Client: The target is an ACT domain protein from Blastomonas, with this sequence: MSCENWRFEVEAMIDPQSLLRVLGYFAQRSVVPDALQMRVGDDKMTISLTVSDLARAHALIVAAKLEQIVLVQSVRLDELEQTERERAAA

The starting minibinder is: SPAVKAELKAARRMKKTMKRAGREFFGAEMEEVKARMAAVKAATGDEEELEELAERLKKLPKALKMVLRVVDDGIEDLMARIKARS

Backbone model:
């Protein structure tokens, strides 16, 4: 099965629960992000996380779930450049 | 300034609330995994499922540690920006 690395960029309301609401789906699947950052801006909290070894179909489901959280304004999902170059190069 | 002091106090309160919520969330998750391990042992003793649950139980403290560090870092960044505006 092909699995890729992903970055989720989430904008959420500035609320003490926003970070955990975003992480809840990952915690239920026992997924520990490779990287996690949180920044409190003037109007929004930005939560950035990266996840490895996740099939595209699953990453899209996670993004859709995150968008349904009341505290979440937007979710951007980006596939990370990866070492899949091993398939094509030596 | 009184406005800066109020902002810093609010930031410290949010940090404490976020860290408490994190500890509660991951604590409950670890108890749930332990309960499931007990149920699997009583039912089948499936070694593969028990090994997966044990691995999950090992990851949860690491996830909590990451969350607590991220909250500390994010709030300290906020507080530094608040102080810089004064």
């Amino acid at each position: 099965m092909s699995c890729e690395n992903w970055r989720f960029e989430v904008e959420a309301m500035i609320d003490p629960q926003s970070l955990l609401r975003v992480l809840g789906y990952f915690a239920q699947r026992s997924v520990v992000p490779d990287a996690l950052q949180m920044r409190v801006g003037d109007d929004k909290m930005t939560i950035s996380l990266t996840v490895s070894d996740l099939a595209r179909a699953h990453a899209l489901i996670v993004a859709a779930k995150l968008e349904q959280i009341v505290l979440v304004q937007s979710v951007r999902l980006d596939e990370l450049e990866q070492t899949e170059r091993e398939r094509a190069a030596a | 300034s009184p406005a800066v002091k109020a902002e810093l106090k609010a930031a410290r309160r949010m940090k404490k609330t976020m860290k408490r919520a994190g500890r509660e969330f991951f604590g409950a998750e670890m108890e749930e995994v332990k309960a499931r391990m007990a149920a699997v042992k009583a039912a089948t003793g499936d070694e593969e499922e028990l090994e997966e649950l044990a691995e999950r139980l090992k990851k949860l403290p690491k996830a909590l540690k990451m969350v607590l560090r991220v909250v500390d870092d994010g709030i300290e960044d906020l507080m530094a920006r608040i102080k810089a505006r004064s």

Consultant: All structures and binding effects here are model predictions, so experiments might show something different.

Client: As a first step, do the binder replacements E29S, V67A, G74I and D77G favour or disfavour binding?

Consultant: They are predicted to disfavour it strongly, leaving no reliable bound arrangement. V67 rests against the target's L23, while the other positions only graze the target. Alanine may give up that hydrophobic contact and glycine may loosen the helix, but their effects cannot be separated.

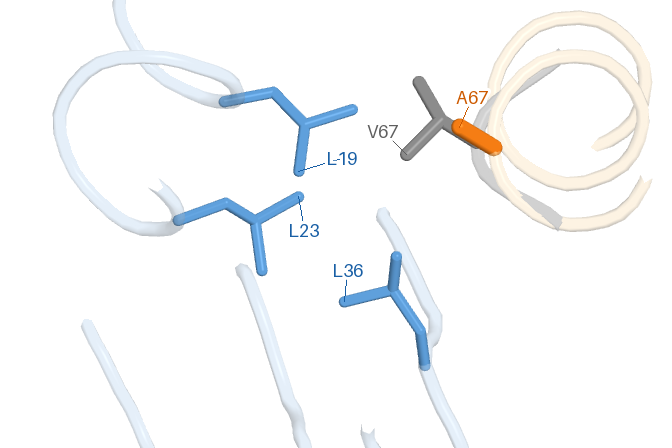
V67A overlaid on the earlier pose near target L19, L23 and L36, with the old side chain gray, the new one orange and target residues blue. Here and below, any dashes link polar atoms that lie close in one sampled model; the text counts only contacts that most of the models share.

Client: Imagine a binder differing only by A63S. How would its affinity compare?

Consultant: Predicted affinity is higher, so this becomes the parent sequence. Alanine brushes the target's V32, and serine also comes near L23 and V31. Such faint contacts do not really explain the gain.

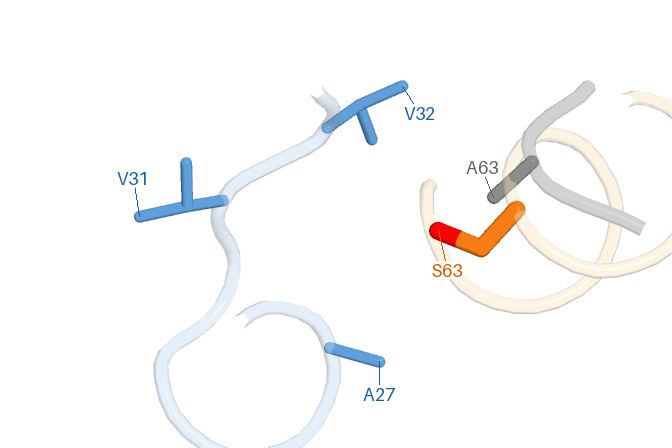
A63S beside target A27, V31 and V32.

Client: Do F26H, R56F, L78A and R81H together give a gain in affinity?

Consultant: No, predicted affinity falls sharply, and no dependable pose emerges. In the parent sequence, F26 lies against target L23 and A27, R56 against Q28, and L78 against V40. Binder R81 hydrogen-bonds to the target's V40 backbone, despite lying beside the like-charged R39. Disturbing all these at once probably removes too much support.

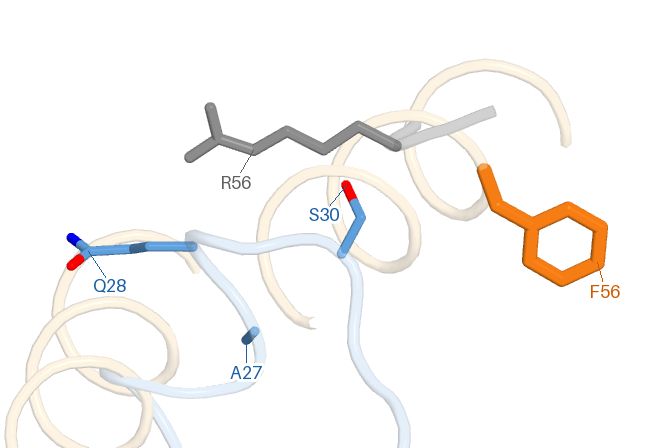
R56F overlaid on the earlier pose near target A27, Q28 and S30.

Client: Is R56Q tolerated without loss of affinity?

Consultant: Yes, predicted affinity is about unchanged, and the parent sequence stays. Arginine leans on target Q28, whereas glutamine only skims A27, Q28 and S30. Binder E29 now settles against Q28, which may compensate.

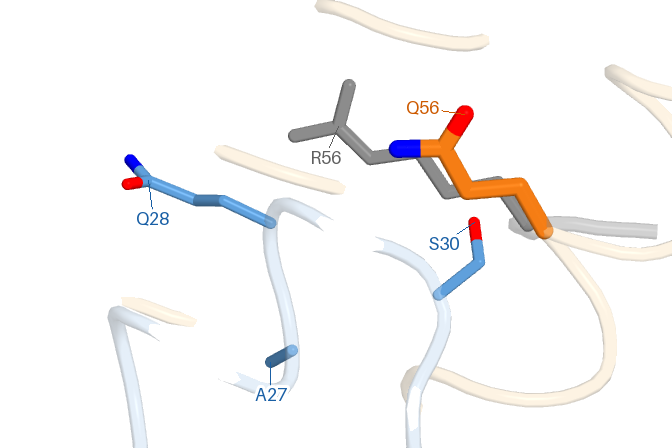
R56Q near target A27, Q28 and S30.

Client: What does V70A do to affinity?

Consultant: Nothing meaningful in the prediction, so it is not kept. Valine spans the target's strand residues L36, Q37 and M38, while the shorter alanine keeps only L36. New contacts from binder K62 to target V32 and binder M66 to target A35 may offset the loss.

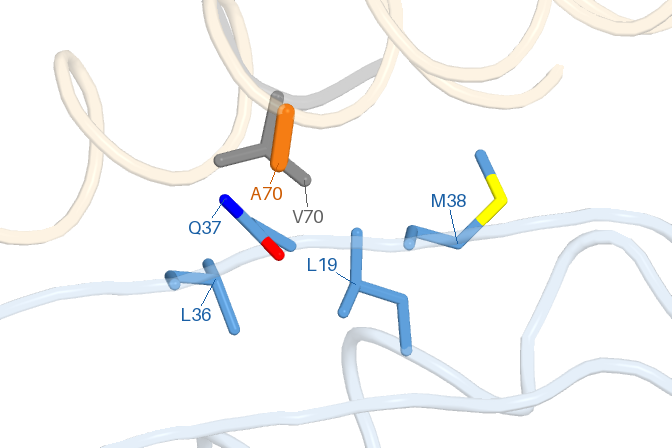
V70A with target L19, L36, Q37 and M38.

Client: Does combining T17M, F26Y, M66V and R81D favour or disfavour binding?

Consultant: It heavily disfavours predicted binding, and the complex cannot be placed with confidence. Before the change, T17 meets target P16, F26 meets L23 and A27, and M66 meets P33 and L36. Aspartate might complement the target's R39, but it probably cannot replace R81's hydrogen bond to the V40 backbone. No single replacement can be blamed.

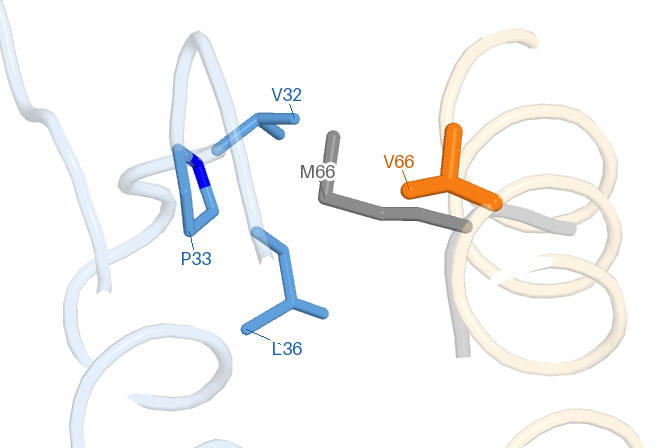
M66V near target V32, P33 and L36.

Client: Suppose the parent sequence takes M14L, F25W, M66L and V67Y. How would affinity compare?

Consultant: It is predicted to be higher, and this step gives the new parent sequence. On the target's helix, F25 touches G24 and Q28, while tryptophan also covers L20 and A27. Y67 extends valine's contact with L23 to L19 and L20. Position 14 trades target I14 for P16, and position 66 keeps L36 but lets go of P33.

Elsewhere, binder M18 reaches target M45, and binder R56 hydrogen-bonds to the target's Q28 backbone. The larger rings plausibly bury more hydrophobic surface, with G24's lack of a side chain leaving room, though the credit belongs to the whole set.

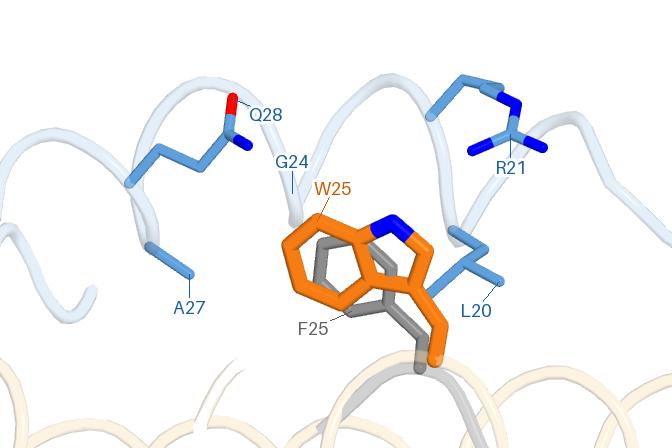
F25W with target L20, R21, G24, A27 and Q28.

Client: Is E55A a gain-of-affinity replacement?

Consultant: No, predicted affinity is essentially unchanged, so E55 stays. Glutamate only grazes target S30 and alanine makes no lasting contact, suggesting this position contributes little.

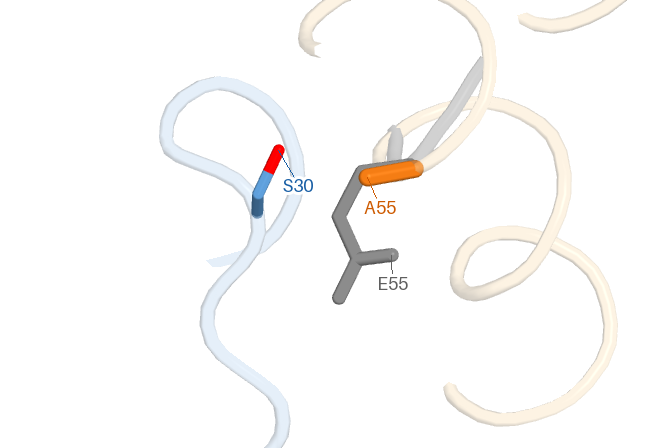
E55A near target S30.

Client: Can the binder take F26I, K59F, I75Y and R81H without losing affinity?

Consultant: No, the predicted loss is large. I26 gives up phenylalanine's contacts with target L20, L23 and A27. F59 still meets V32 but cannot make lysine's hydrogen bond to the S30 backbone, and H81 loses hold of R39 and V40. Binder W25 and R56 lose contacts too. Y75 sits more firmly on target M38 and V40, apparently too little to compensate.

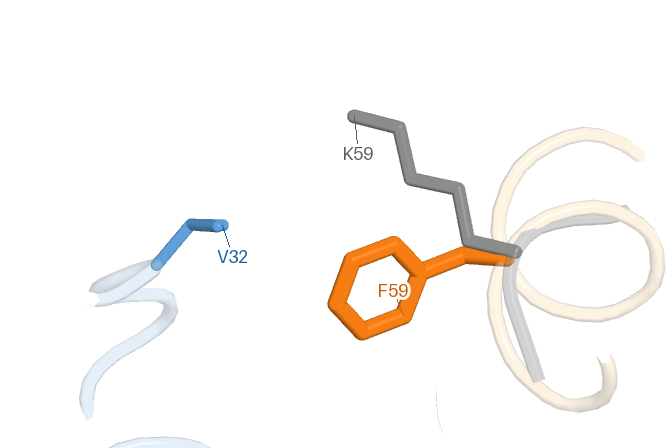
K59F near target V32, with the old binder overlaid on the new pose.

Client: What does E29Y do to affinity?

Consultant: Predicted affinity holds steady, so it is not adopted. Tyrosine rests on target Q28, which glutamate merely brushes, and binder R56 gains a hydrogen bond to target S30. However, binder W25 loses target A27, so the changes may cancel.

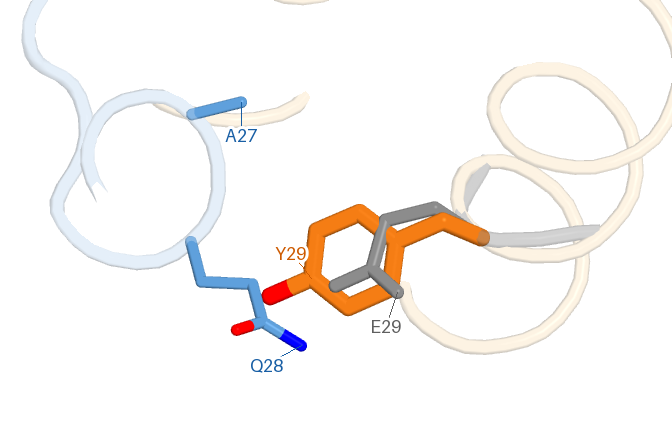
E29Y beside target A27 and Q28.

Client: Do A21E, E52D, K62L and Y67F favour or disfavour binding?

Consultant: They do neither in the prediction, and the parent sequence stands. F67 covers target L19, L20 and L23 just as tyrosine does, suggesting the ring matters more than the hydroxyl. E21 adds a hydrogen bond to target Q17, D52 loses a faint contact with S30, and position 62 still only skims V32.

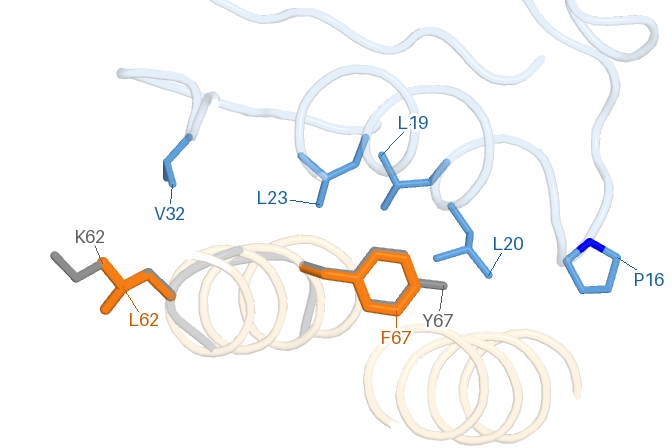
Y67F and K62L with target P16, L19, L20, L23 and V32.

Client: Picture the parent sequence with E29R, S63D, L66F and L78R. How would affinity compare?

Consultant: Predicted affinity is lower. R78 keeps target V40 and adds a salt bridge to D42, F66 keeps L36, and binder L14 and I75 gain contacts. But R29 and D63 drop their light contacts, W25 loses target A27 and Q28, and F26 loses L20. Perhaps a charge at position 63 suits the nearby hydrophobic surface poorly and displaces those rings.

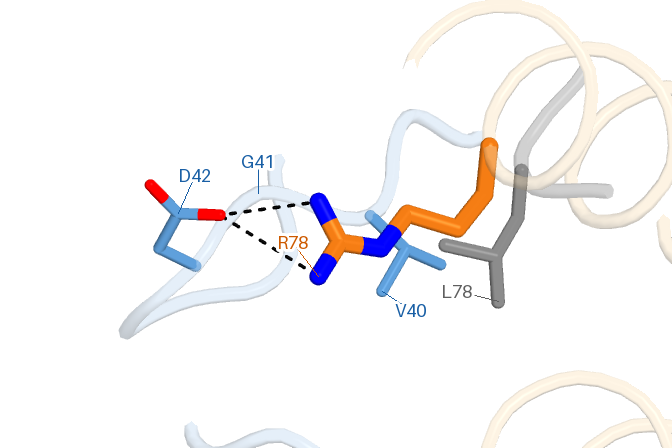
L78R near target V40, G41 and D42.

Client: Do L14E, E29L, E52L and R81F improve affinity?

Consultant: No, they greatly reduce predicted affinity, and no convincing complex forms. E29 and E52 are peripheral, so the likelier causes are putting a charge where L14 meets target P16 and removing R81's hydrogen bond to the target's V40 backbone.

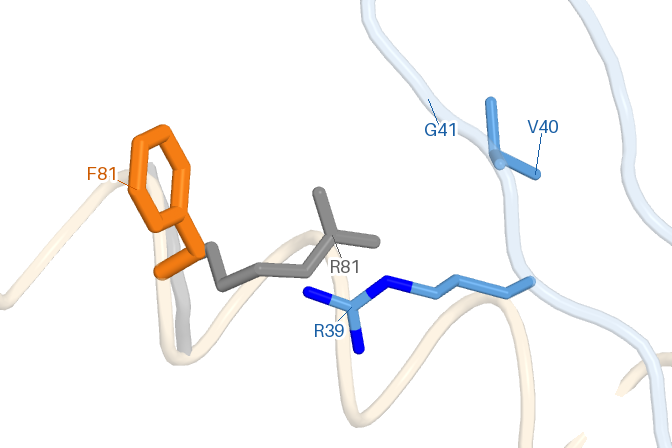
R81F overlaid on the earlier pose near target R39, V40 and G41.

Client: Are L14Q, R56K, Y67W and I75V tolerated together?

Consultant: No, much of the predicted affinity is lost. W67 still covers target L19, L20 and L23, but Q14 leaves P16 and only grazes I14. K56 lacks arginine's hydrogen bond to the Q28 backbone, V75 loses its light touch on M38 and V40, and binder M18 loses target M45. As with L14E, a polar residue at position 14 may be costly, though neither is tried alone.

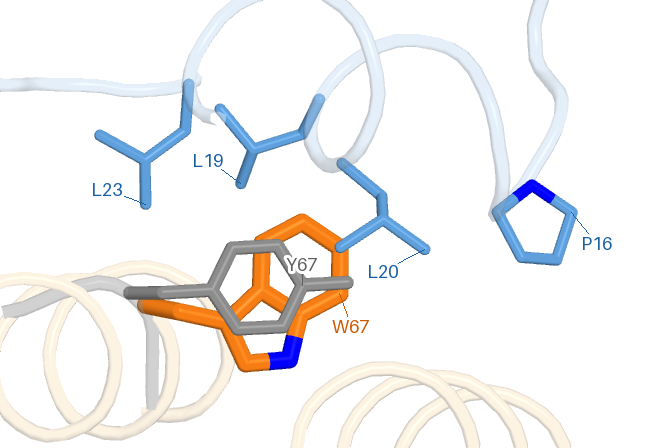
Y67W with target P16, L19, L20 and L23.

Client: What do K59R, K62M, L66T and L78K do to affinity?

Consultant: They lower it in the prediction. K78 keeps target V40, hydrogen-bonds to the G41 backbone and forms a salt bridge with D42. However, R59 loses V32 and the S30 backbone bond, M62 drifts from V32, and T66 only brushes L36. Binder F26 also loses target L23 and A27, and R56 loses its backbone bond. Gains at the edge seem unable to repay these losses.

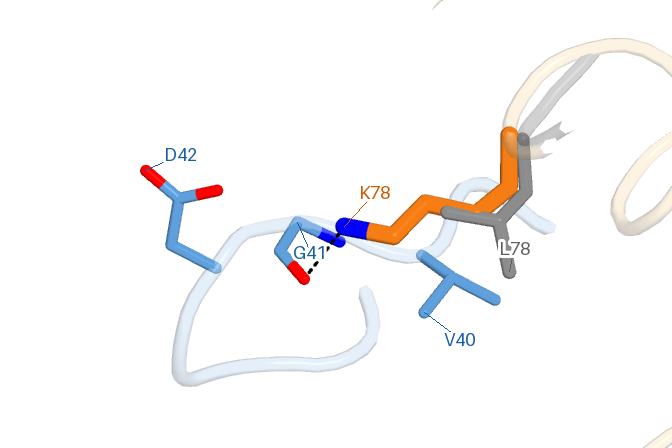
L78K near target V40, G41 and D42.

Client: Do A21L, E52D, I75M and L78F favour or disfavour binding?

Consultant: Neither, as predicted affinity is comparable, so they are not kept. L21 reaches target P16 and M75 settles on M38, where the old residues make only glancing contacts. F78 holds V40 as leucine does, and position 52 still grazes S30. Extra hydrophobic bulk here appears acceptable but unrewarded.

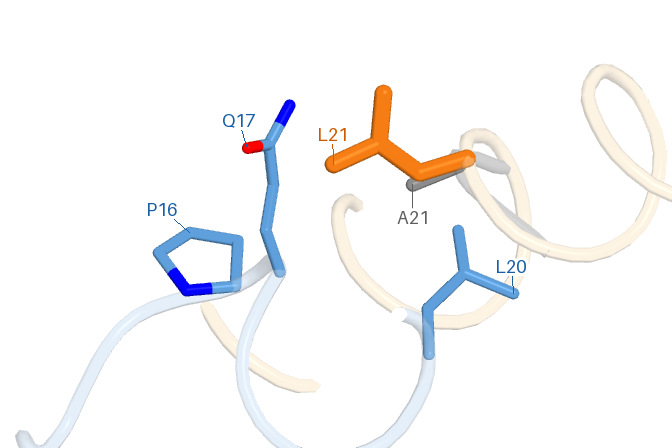
A21L with target P16, Q17 and L20.

Client: Which design comes out best overall?

Consultant: The one carrying A63S, M14L, F25W, M66L and V67Y, which is predicted to bind far better than the start, with a confidently modelled interface. Its sequence is: SPAVKAELKAARRLKKTMKRAGREWFGAEMEEVKARMAAVKAATGDEEELEELAERLKKLPKSLKLYLRVVDDGIEDLMARIKARS

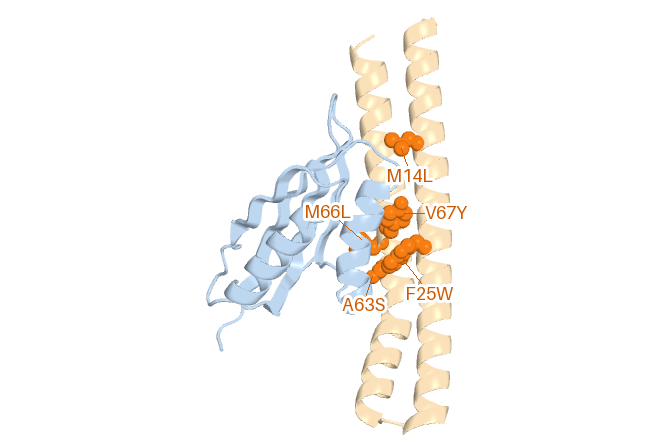
The final complex, with the target pale blue, the binder pale orange and side chains that differ from the start as orange spheres.

Client: What does this target want from a binder?

Consultant: The predictions favour aromatic cover for the target's helix from L19 to Q28, supplied by binder W25, F26 and either tyrosine or phenylalanine at 67. Around this they favour hydrophobic side chains: binder L14 and M18 at target P16, L66 at L36, and leucine or phenylalanine at 78 against V40. The small serine is preferred to alanine at 63.

Long, basic side chains bond to the target's backbone: binder R56 to Q28, K59 to S30 and R81 to V40, although glutamine is tolerated at 56 in an earlier parent sequence. Binder D77 also pairs with target R39. Positions 29, 55 and 70 each accept a replacement with little predicted effect.

The predictions argue against replacing F26 or R81, making position 14 polar, charging position 63, or trading central contacts for a salt bridge to target D42. Those warnings all come from combined replacements, so the blame on any one remains an inference.